The target is a nucleotidyltransferase domain-containing protein from Bacteroidota.

Target sequence: MLTFNHSGLLVPDNKIASTIQELENEFVSKIASIKRREIFEAYVKYNEDFKKVCNLDKLHQWIDGSYVTKKINPGDIDLLTFVDNSIVSQLGSKLDDFVYPKSELLYGVDAYIIEVYPENHPNNFRYRGDVAYWLDRFTKTRRIRGNKLSKGFLEIKS

Starting antibody Fv, with VH and VL each numbered sequentially: VH: EVQLVQSGAEVKKPGASVKVSCKASGYTFTDYLMHWVRQAPGQGLEWIGYIIVRDGGTTYRRKFQGRVTMTADTSTSTVYMELSSLRSEDTAVYYCARMRRGEFYFAYWGQGTLVTVSS VL: DVQVTQSPSSLSASVGDRVTITCRSSQSLSKKDADEDLSWYLHKPGKAPQLLIYEASIRASGVPDRFSGSGSGTDFTLTISSLQPEDFATYYCQQSDPRSWTFGQGTKVEIK

All structures here are models, and all effects on binding are computed from them rather than measured.

## Variant 1

The starting Fv, our first template, receives VH Asp55Thr, VH Gly102Leu and VL Pro98Ala. The original aspartate pairs with target Arg128, the glycine backbone hydrogen-bonds to target Asp136 and Lys148, and the proline rests against target Tyr133. The variant is predicted to bind more weakly. No reliable pose emerges to show why.

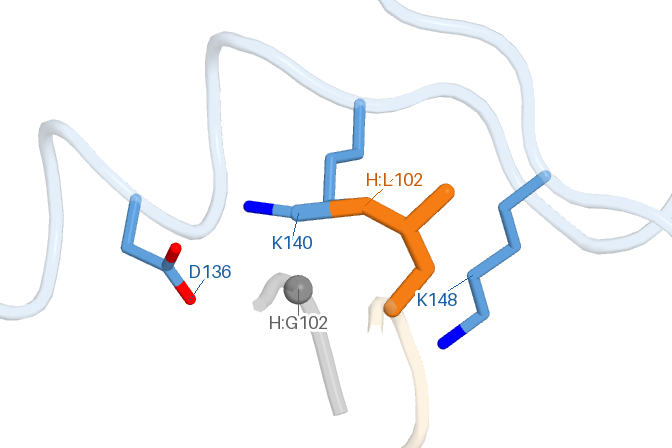
VH Gly102Leu near target Asp136 and Lys148, with the old residue gray, the new orange and the target's residues blue. In every panel, a dashed line is a polar contact in that particular model; the text counts only contacts that most of the models share.

## Variant 2

VH Thr59Tyr enlarges a residue that grazes target Phe125, and VH Phe104Trp enlarges a ring lying against target Tyr133 and Arg137. The result is a poorer predicted binder. Its pose is uncertain, but crowding at either site is plausible.

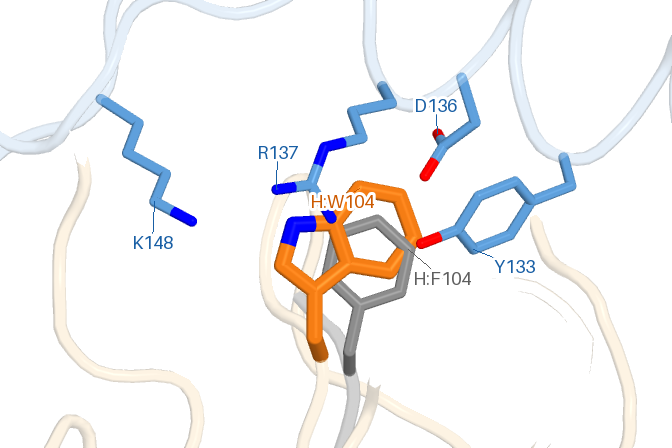
VH Phe104Trp beside target Tyr133 and Arg137.

## Variant 3

VL Lys32Leu removes salt bridges to target Asp76 and Glu104, while VL Pro98Met alters a contact with target Tyr133. The pair is predicted to be harmless, and the template stays. Leucine meets target Asp110, Ala111, Trp134 and Phe138, and methionine meets target Tyr112, Tyr133 and Trp134. New packing may offset the lost charge pairs.

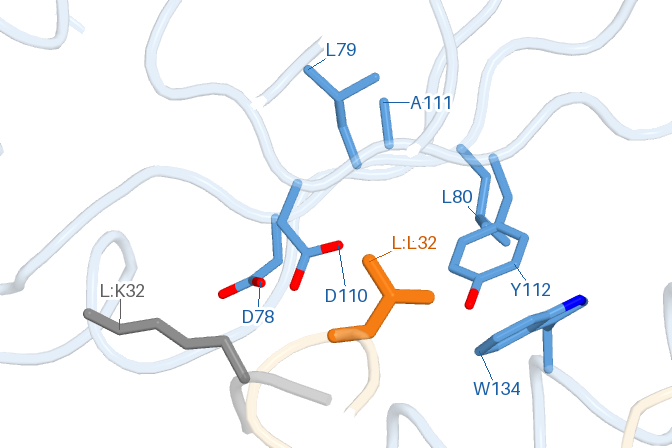
VL Lys32Leu near target Asp110 and Trp134, with the old binder overlaid on the new pose.

## Variant 4

VH Gly57Arg adds positive charge where glycine brushes target Arg128, and VL Glu55Leu removes salt bridges to target Arg143 and Lys148. This variant underperforms in silico. It cannot be placed confidently, though both substitutions seem ill suited to their basic neighbors.

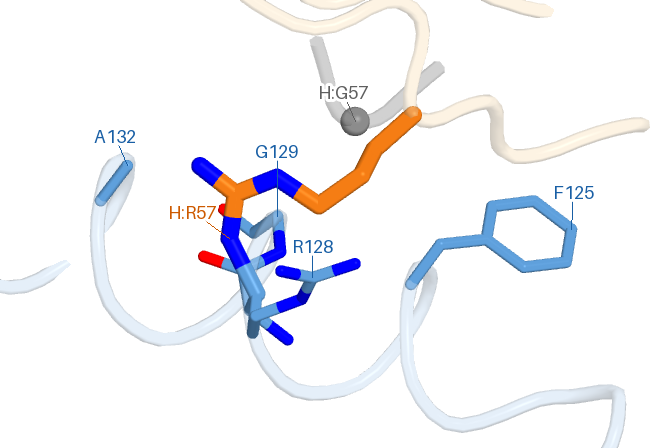
VH Gly57Arg near target Phe125 and Arg128.

## Variant 5

VL Ala34Gly trims a residue in slight contact with target Arg137, and VL Ser57Asp changes one with no consistent partner. The variant is predicted to bind worse. Its pose is unresolved, and the sparse original contacts do not explain the loss.

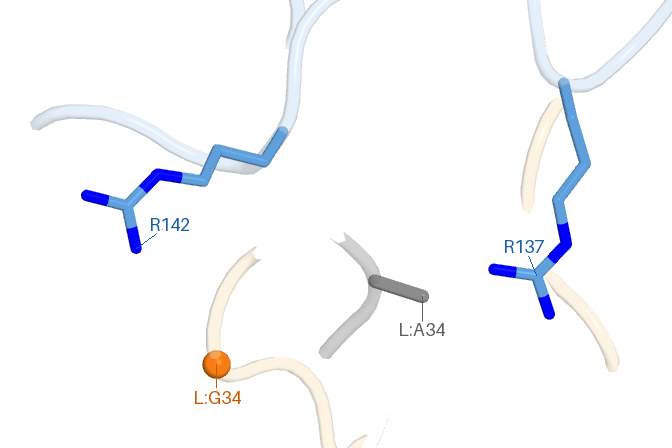
VL Ala34Gly overlaid on the template's pose, near target Arg137 and Arg142.

## Variant 6

VH Arg54Glu reverses a charge that has no steady target contact. VL Asp33Val replaces an acid lying close to three others, target Asp76, Asp78 and Asp110. The variant is predicted to bind more tightly and becomes the template.

Valine nestles against target Asp78, Trp134 and Phe138, while VH Glu54 remains unengaged. Relief of repulsion and added hydrophobic contact are the likely reasons, although neither substitution is tested alone.

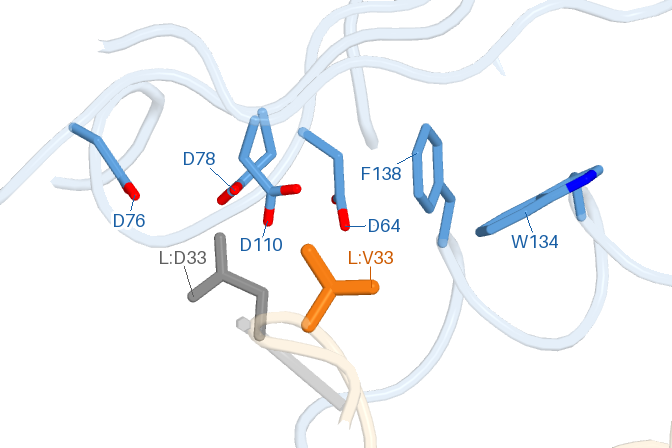
VL Asp33Val among target Asp76, Asp78, Asp110, Trp134 and Phe138.

## Variant 7

VH Arg101Tyr removes the current template's salt bridge to target Asp136, and VL Glu55Asp shortens the partner of target Arg143 and Lys148. Together they are predicted to be very harmful. No dependable pose results. Aspartate keeps the charge but may lack the reach, or tyrosine may fit poorly.

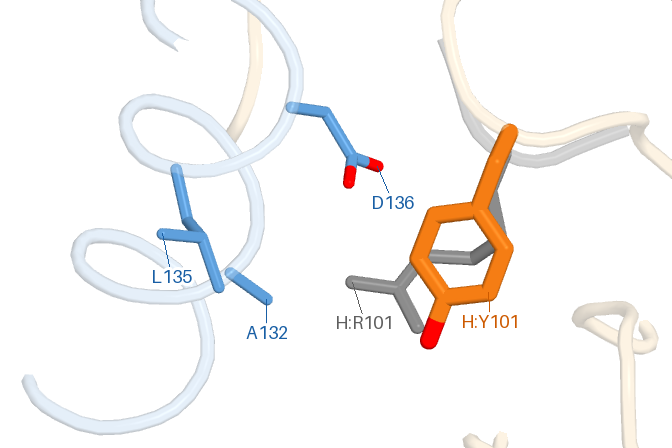
VH Arg101Tyr overlaid on the template's pose, near target Ala132 and Asp136.

## Variant 8

VH Asp55Asn changes a residue now without a steady partner, VH Arg101Gly removes the bridge to target Asp136, and VL Ile58His alters a glancing contact with target Arg143. This is a much poorer predicted binder, with no settled pose. Glycine may loosen CDR-H3, but its effect is not isolated.

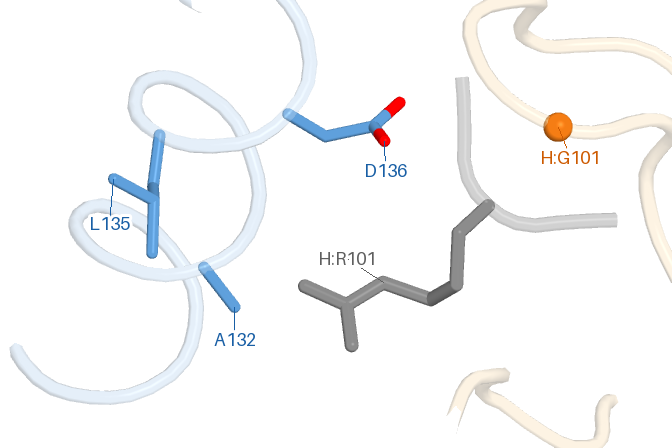
VH Arg101Gly beside target Leu135 and Asp136.

## Variant 9

VH Glu103Gln, VL Lys32Ala and VL Arg99Trp each remove a charge. The glutamate pairs with target Arg143, the lysine with target Asp76 and Glu104, and the arginine with target Glu115 and Asp130. The variant is predicted to bind far more weakly. Its placement is uncertain, but losing these salt bridges together is a reasonable explanation.

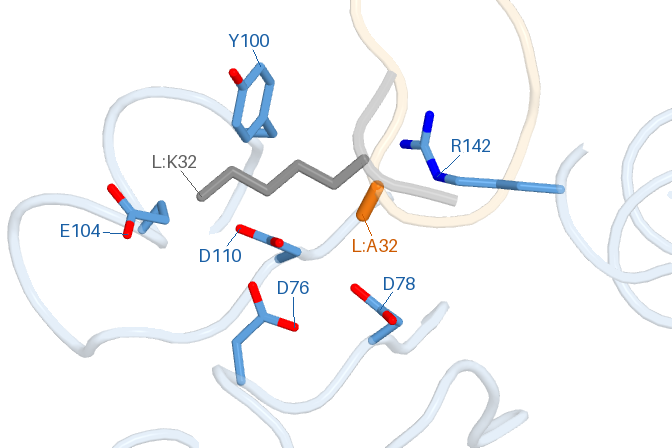
VL Lys32Ala near target Asp76, Glu104 and Asp110.

## Variant 10

VL Lys31Asp replaces a hydrogen-bond partner of target Tyr133, and VL Glu55Leu again removes the bridges to target Arg143 and Lys148. The combination underperforms badly in silico and yields no trustworthy pose. Every variant altering VL Glu55 has lost ground, which suggests that it matters, though each carries another substitution.

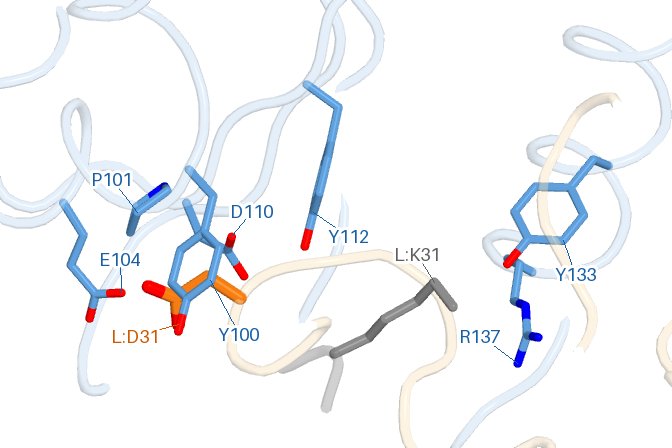
VL Lys31Asp overlaid on the template's pose, near target Asp110 and Tyr133.

## Variant 11

VH Arg101Leu gives up the bridge to target Asp136, and VL Ile58Thr changes the residue skimming target Arg143. Predicted binding is about the same, so the template is kept. In a shifted pose, leucine touches target Ala132 and threonine hydrogen-bonds to target Arg143. The bridge thus appears dispensable when other contacts compensate.

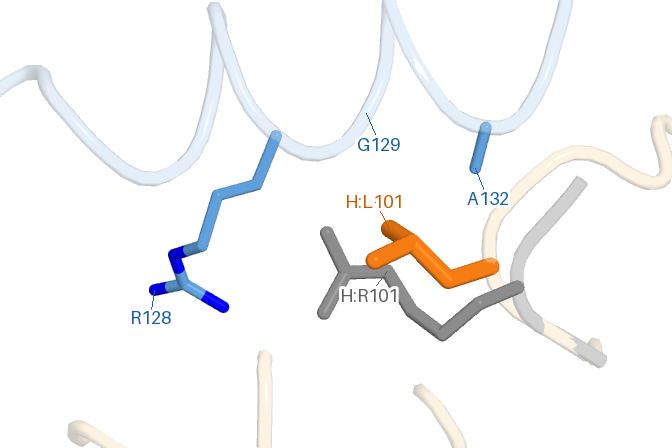
VH Arg101Leu near target Ala132, with the old binder overlaid on the new pose.

## Variant 12

The substitutions are VH Gly102Leu, VH Phe104Met and VL Lys31Tyr. In the template, the glycine backbone hydrogen-bonds to target Lys148, phenylalanine lies against target Tyr133, Asp136 and Arg137, and lysine hydrogen-bonds to target Tyr133. The set is predicted to be harmless but is not carried forward.

The pose shifts, bringing leucine against target Ala132 and Asp136 and tyrosine against target Tyr100 and Tyr112. Methionine retains only target Tyr133, and the bridges from VH Arg101 to target Asp136 and VH Glu103 to target Arg143 disappear. Gains and losses probably cancel.

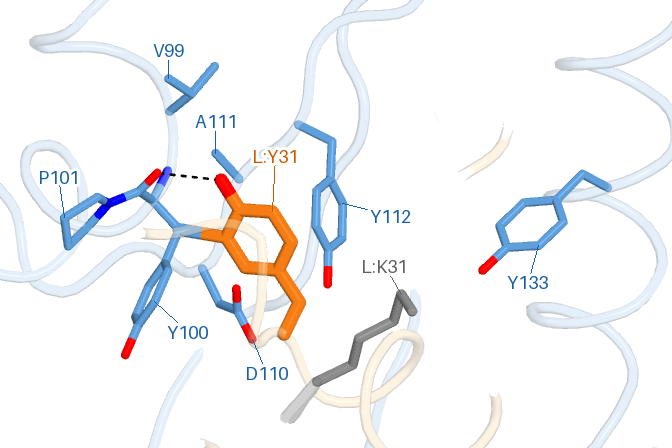
VL Lys31Tyr beside target Tyr100, Tyr112 and Tyr133.

## Variant 13

VH Phe104Glu swaps the ring against target Tyr133, Asp136 and Arg137 for an acid, while VL Lys32Tyr removes the bridges to target Asp76 and Glu104. The variant is predicted to bind much worse. It has no clear pose, but burying a carboxylate near target Asp136 could be costly.

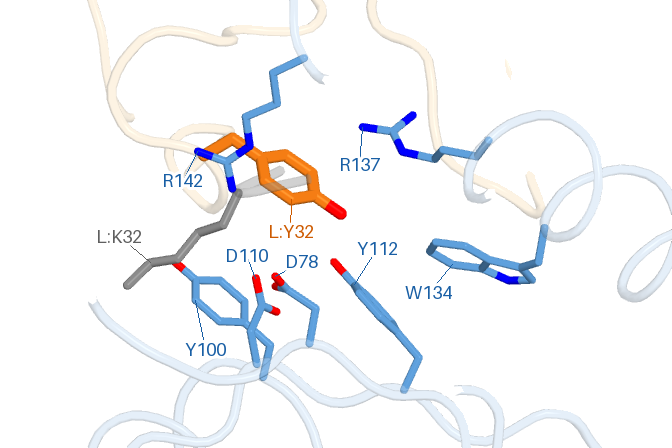
VL Lys32Tyr near target Asp78, Tyr100 and Asp110.

## Variant 14

VL Asp37Tyr removes a salt bridge to target Arg137, and VL Arg99Lys changes the partner of target Glu115 and Asp130. The pair is predicted to be harmful. Without a reliable pose, the reasons are tentative: tyrosine may be too bulky, or lysine may not span both acids as arginine does.

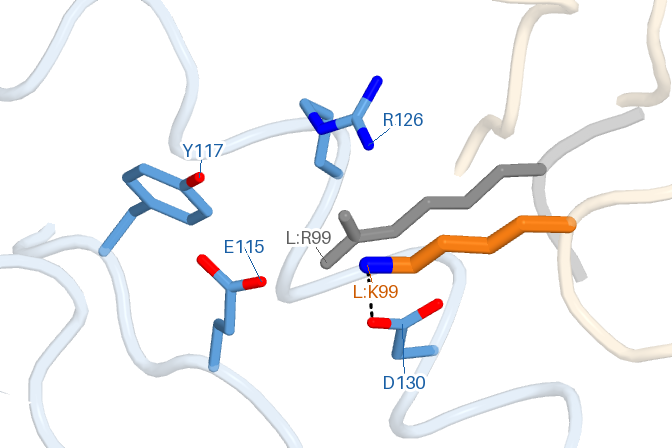
VL Arg99Lys near target Glu115, Arg126 and Asp130.

## Variant 15

VH Glu103Arg reverses the charge paired with target Arg143, and VL Asp35Glu lengthens a side chain hydrogen-bonded to that arginine's backbone. A far poorer predicted binder results. Its geometry is uncertain, although repulsion between the arginines is a likely contributor.

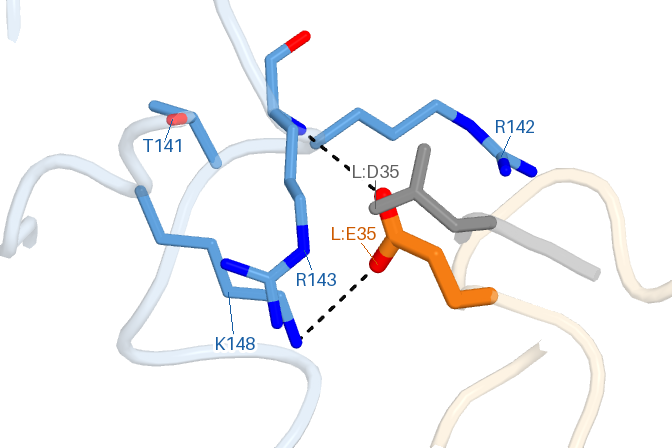
VL Asp35Glu beside target Arg142 and Arg143.

## Variant 16

VL Asp37Ala removes the bridge to target Arg137, and VL Asp97Ser replaces an acid with no consistent target contact. The variant is predicted to bind much more tightly and becomes the template.

Alanine has no steady partner and serine only brushes target Tyr133, so their own contacts do not explain the gain. The pose shifts, however. VL Ser28 meets target Tyr100, VL Leu29 meets target Tyr112, and VL Lys31 takes over the bridge to target Asp76 from VL Lys32. Small neutral residues may let CDR-L1 settle more favorably, though neither substitution can be credited alone.

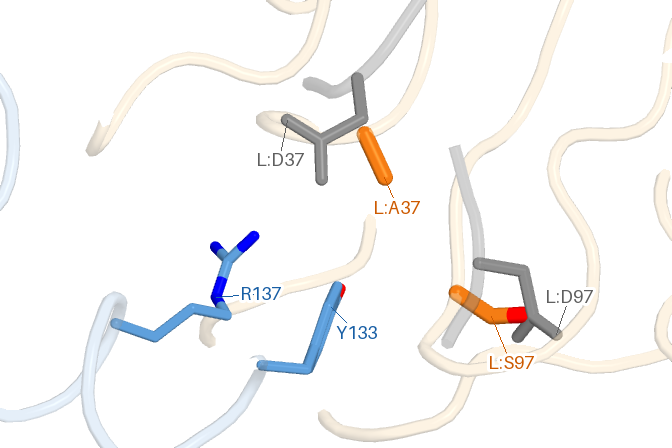
VL Asp37Ala and VL Asp97Ser with target Tyr133 and Arg137.

## Variant 17

VH Thr59Ser trims a residue now grazing target Gly129, VL Val33Tyr enlarges one against target Trp134 and Arg137, and VL Trp101Phe shrinks a ring touching target Tyr133. This variant outperforms the template in silico and replaces it.

Tyrosine keeps valine's contacts, reaches target Tyr112, and hydrogen-bonds to target Asp78 and, through its backbone, target Arg137. Nearby, VL Ser30 gains hydrogen bonds to target Asp110 and Tyr112, while VL Lys31 loses its bridge. Phenylalanine retains target Tyr133, and VH Ser59 stays peripheral. A ring with a polar tip plausibly suits the aromatic and acidic site around VL 33, but the other substitutions may contribute.

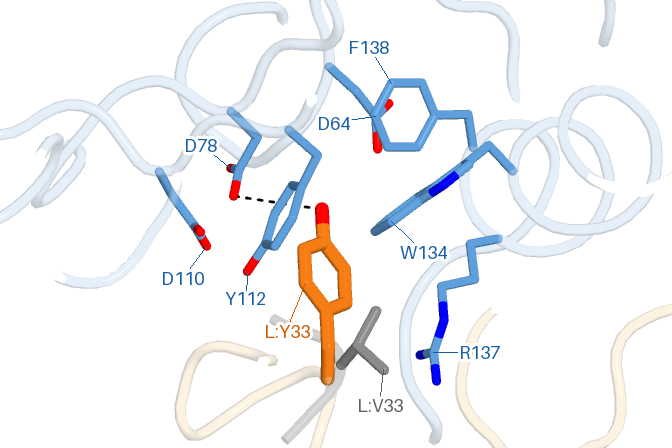
VL Val33Tyr among target Asp78, Tyr112, Trp134 and Arg137.

## What the predictions favor

Variant 17 is the best design overall and, with a confidently modelled interface, is predicted to bind far better than the start. It carries VH Arg54Glu and Thr59Ser, and VL Asp33Tyr, Asp37Ala, Asp97Ser and Trp101Phe.

Final sequence: VH: EVQLVQSGAEVKKPGASVKVSCKASGYTFTDYLMHWVRQAPGQGLEWIGYIIVEDGGTSYRRKFQGRVTMTADTSTSTVYMELSSLRSEDTAVYYCARMRRGEFYFAYWGQGTLVTVSS VL: DVQVTQSPSSLSASVGDRVTITCRSSQSLSKKYADEALSWYLHKPGKAPQLLIYEASIRASGVPDRFSGSGSGTDFTLTISSLQPEDFATYYCQQSSPRSFTFGQGTKVEIK

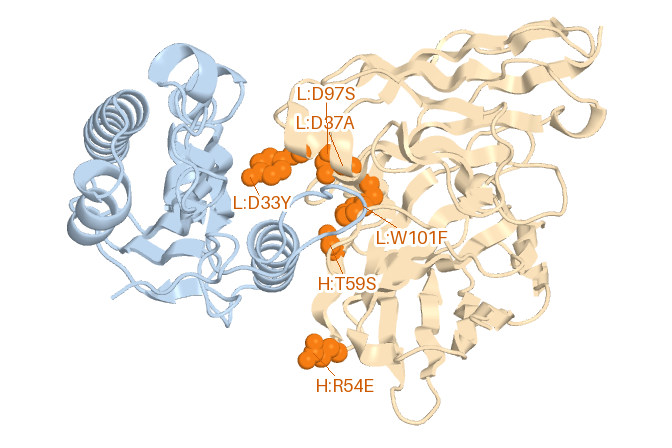
The final complex, with the target pale blue, the binder pale orange and side chains that differ from the start as orange spheres.

The predictions favor hydrophobic contact with target Tyr112, Tyr133 and Trp134, supplied by VH Phe104 and VL Leu29, Tyr33, Pro98 and Phe101. At VL 33, the preferred side chain is uncharged and packs well, ideally also hydrogen-bonding to target Asp78.

Around this center, they favor complementary charges. VL Glu55 and VH Glu103 pair with target Arg143 and Lys148, and VL Glu36 with target Arg137 and Lys148. VL Arg99 pairs with target Glu115 and Asp130, VL Lys32 with target Asp78 and Asp110, and VH Arg101 with target Asp136. Leucine is tolerated at VL 32 and VH 101 in variants that gain other contacts.

Because the substitutions come in groups, the cautions are provisional. The predictions disfavor replacing VL Glu55, VL Arg99 or VH Glu103, and placing glutamate or tryptophan at VH 104. They also favor avoiding an acid at VL 33 and keeping VL 37 and VL 97 small and neutral, even at the cost of a salt bridge.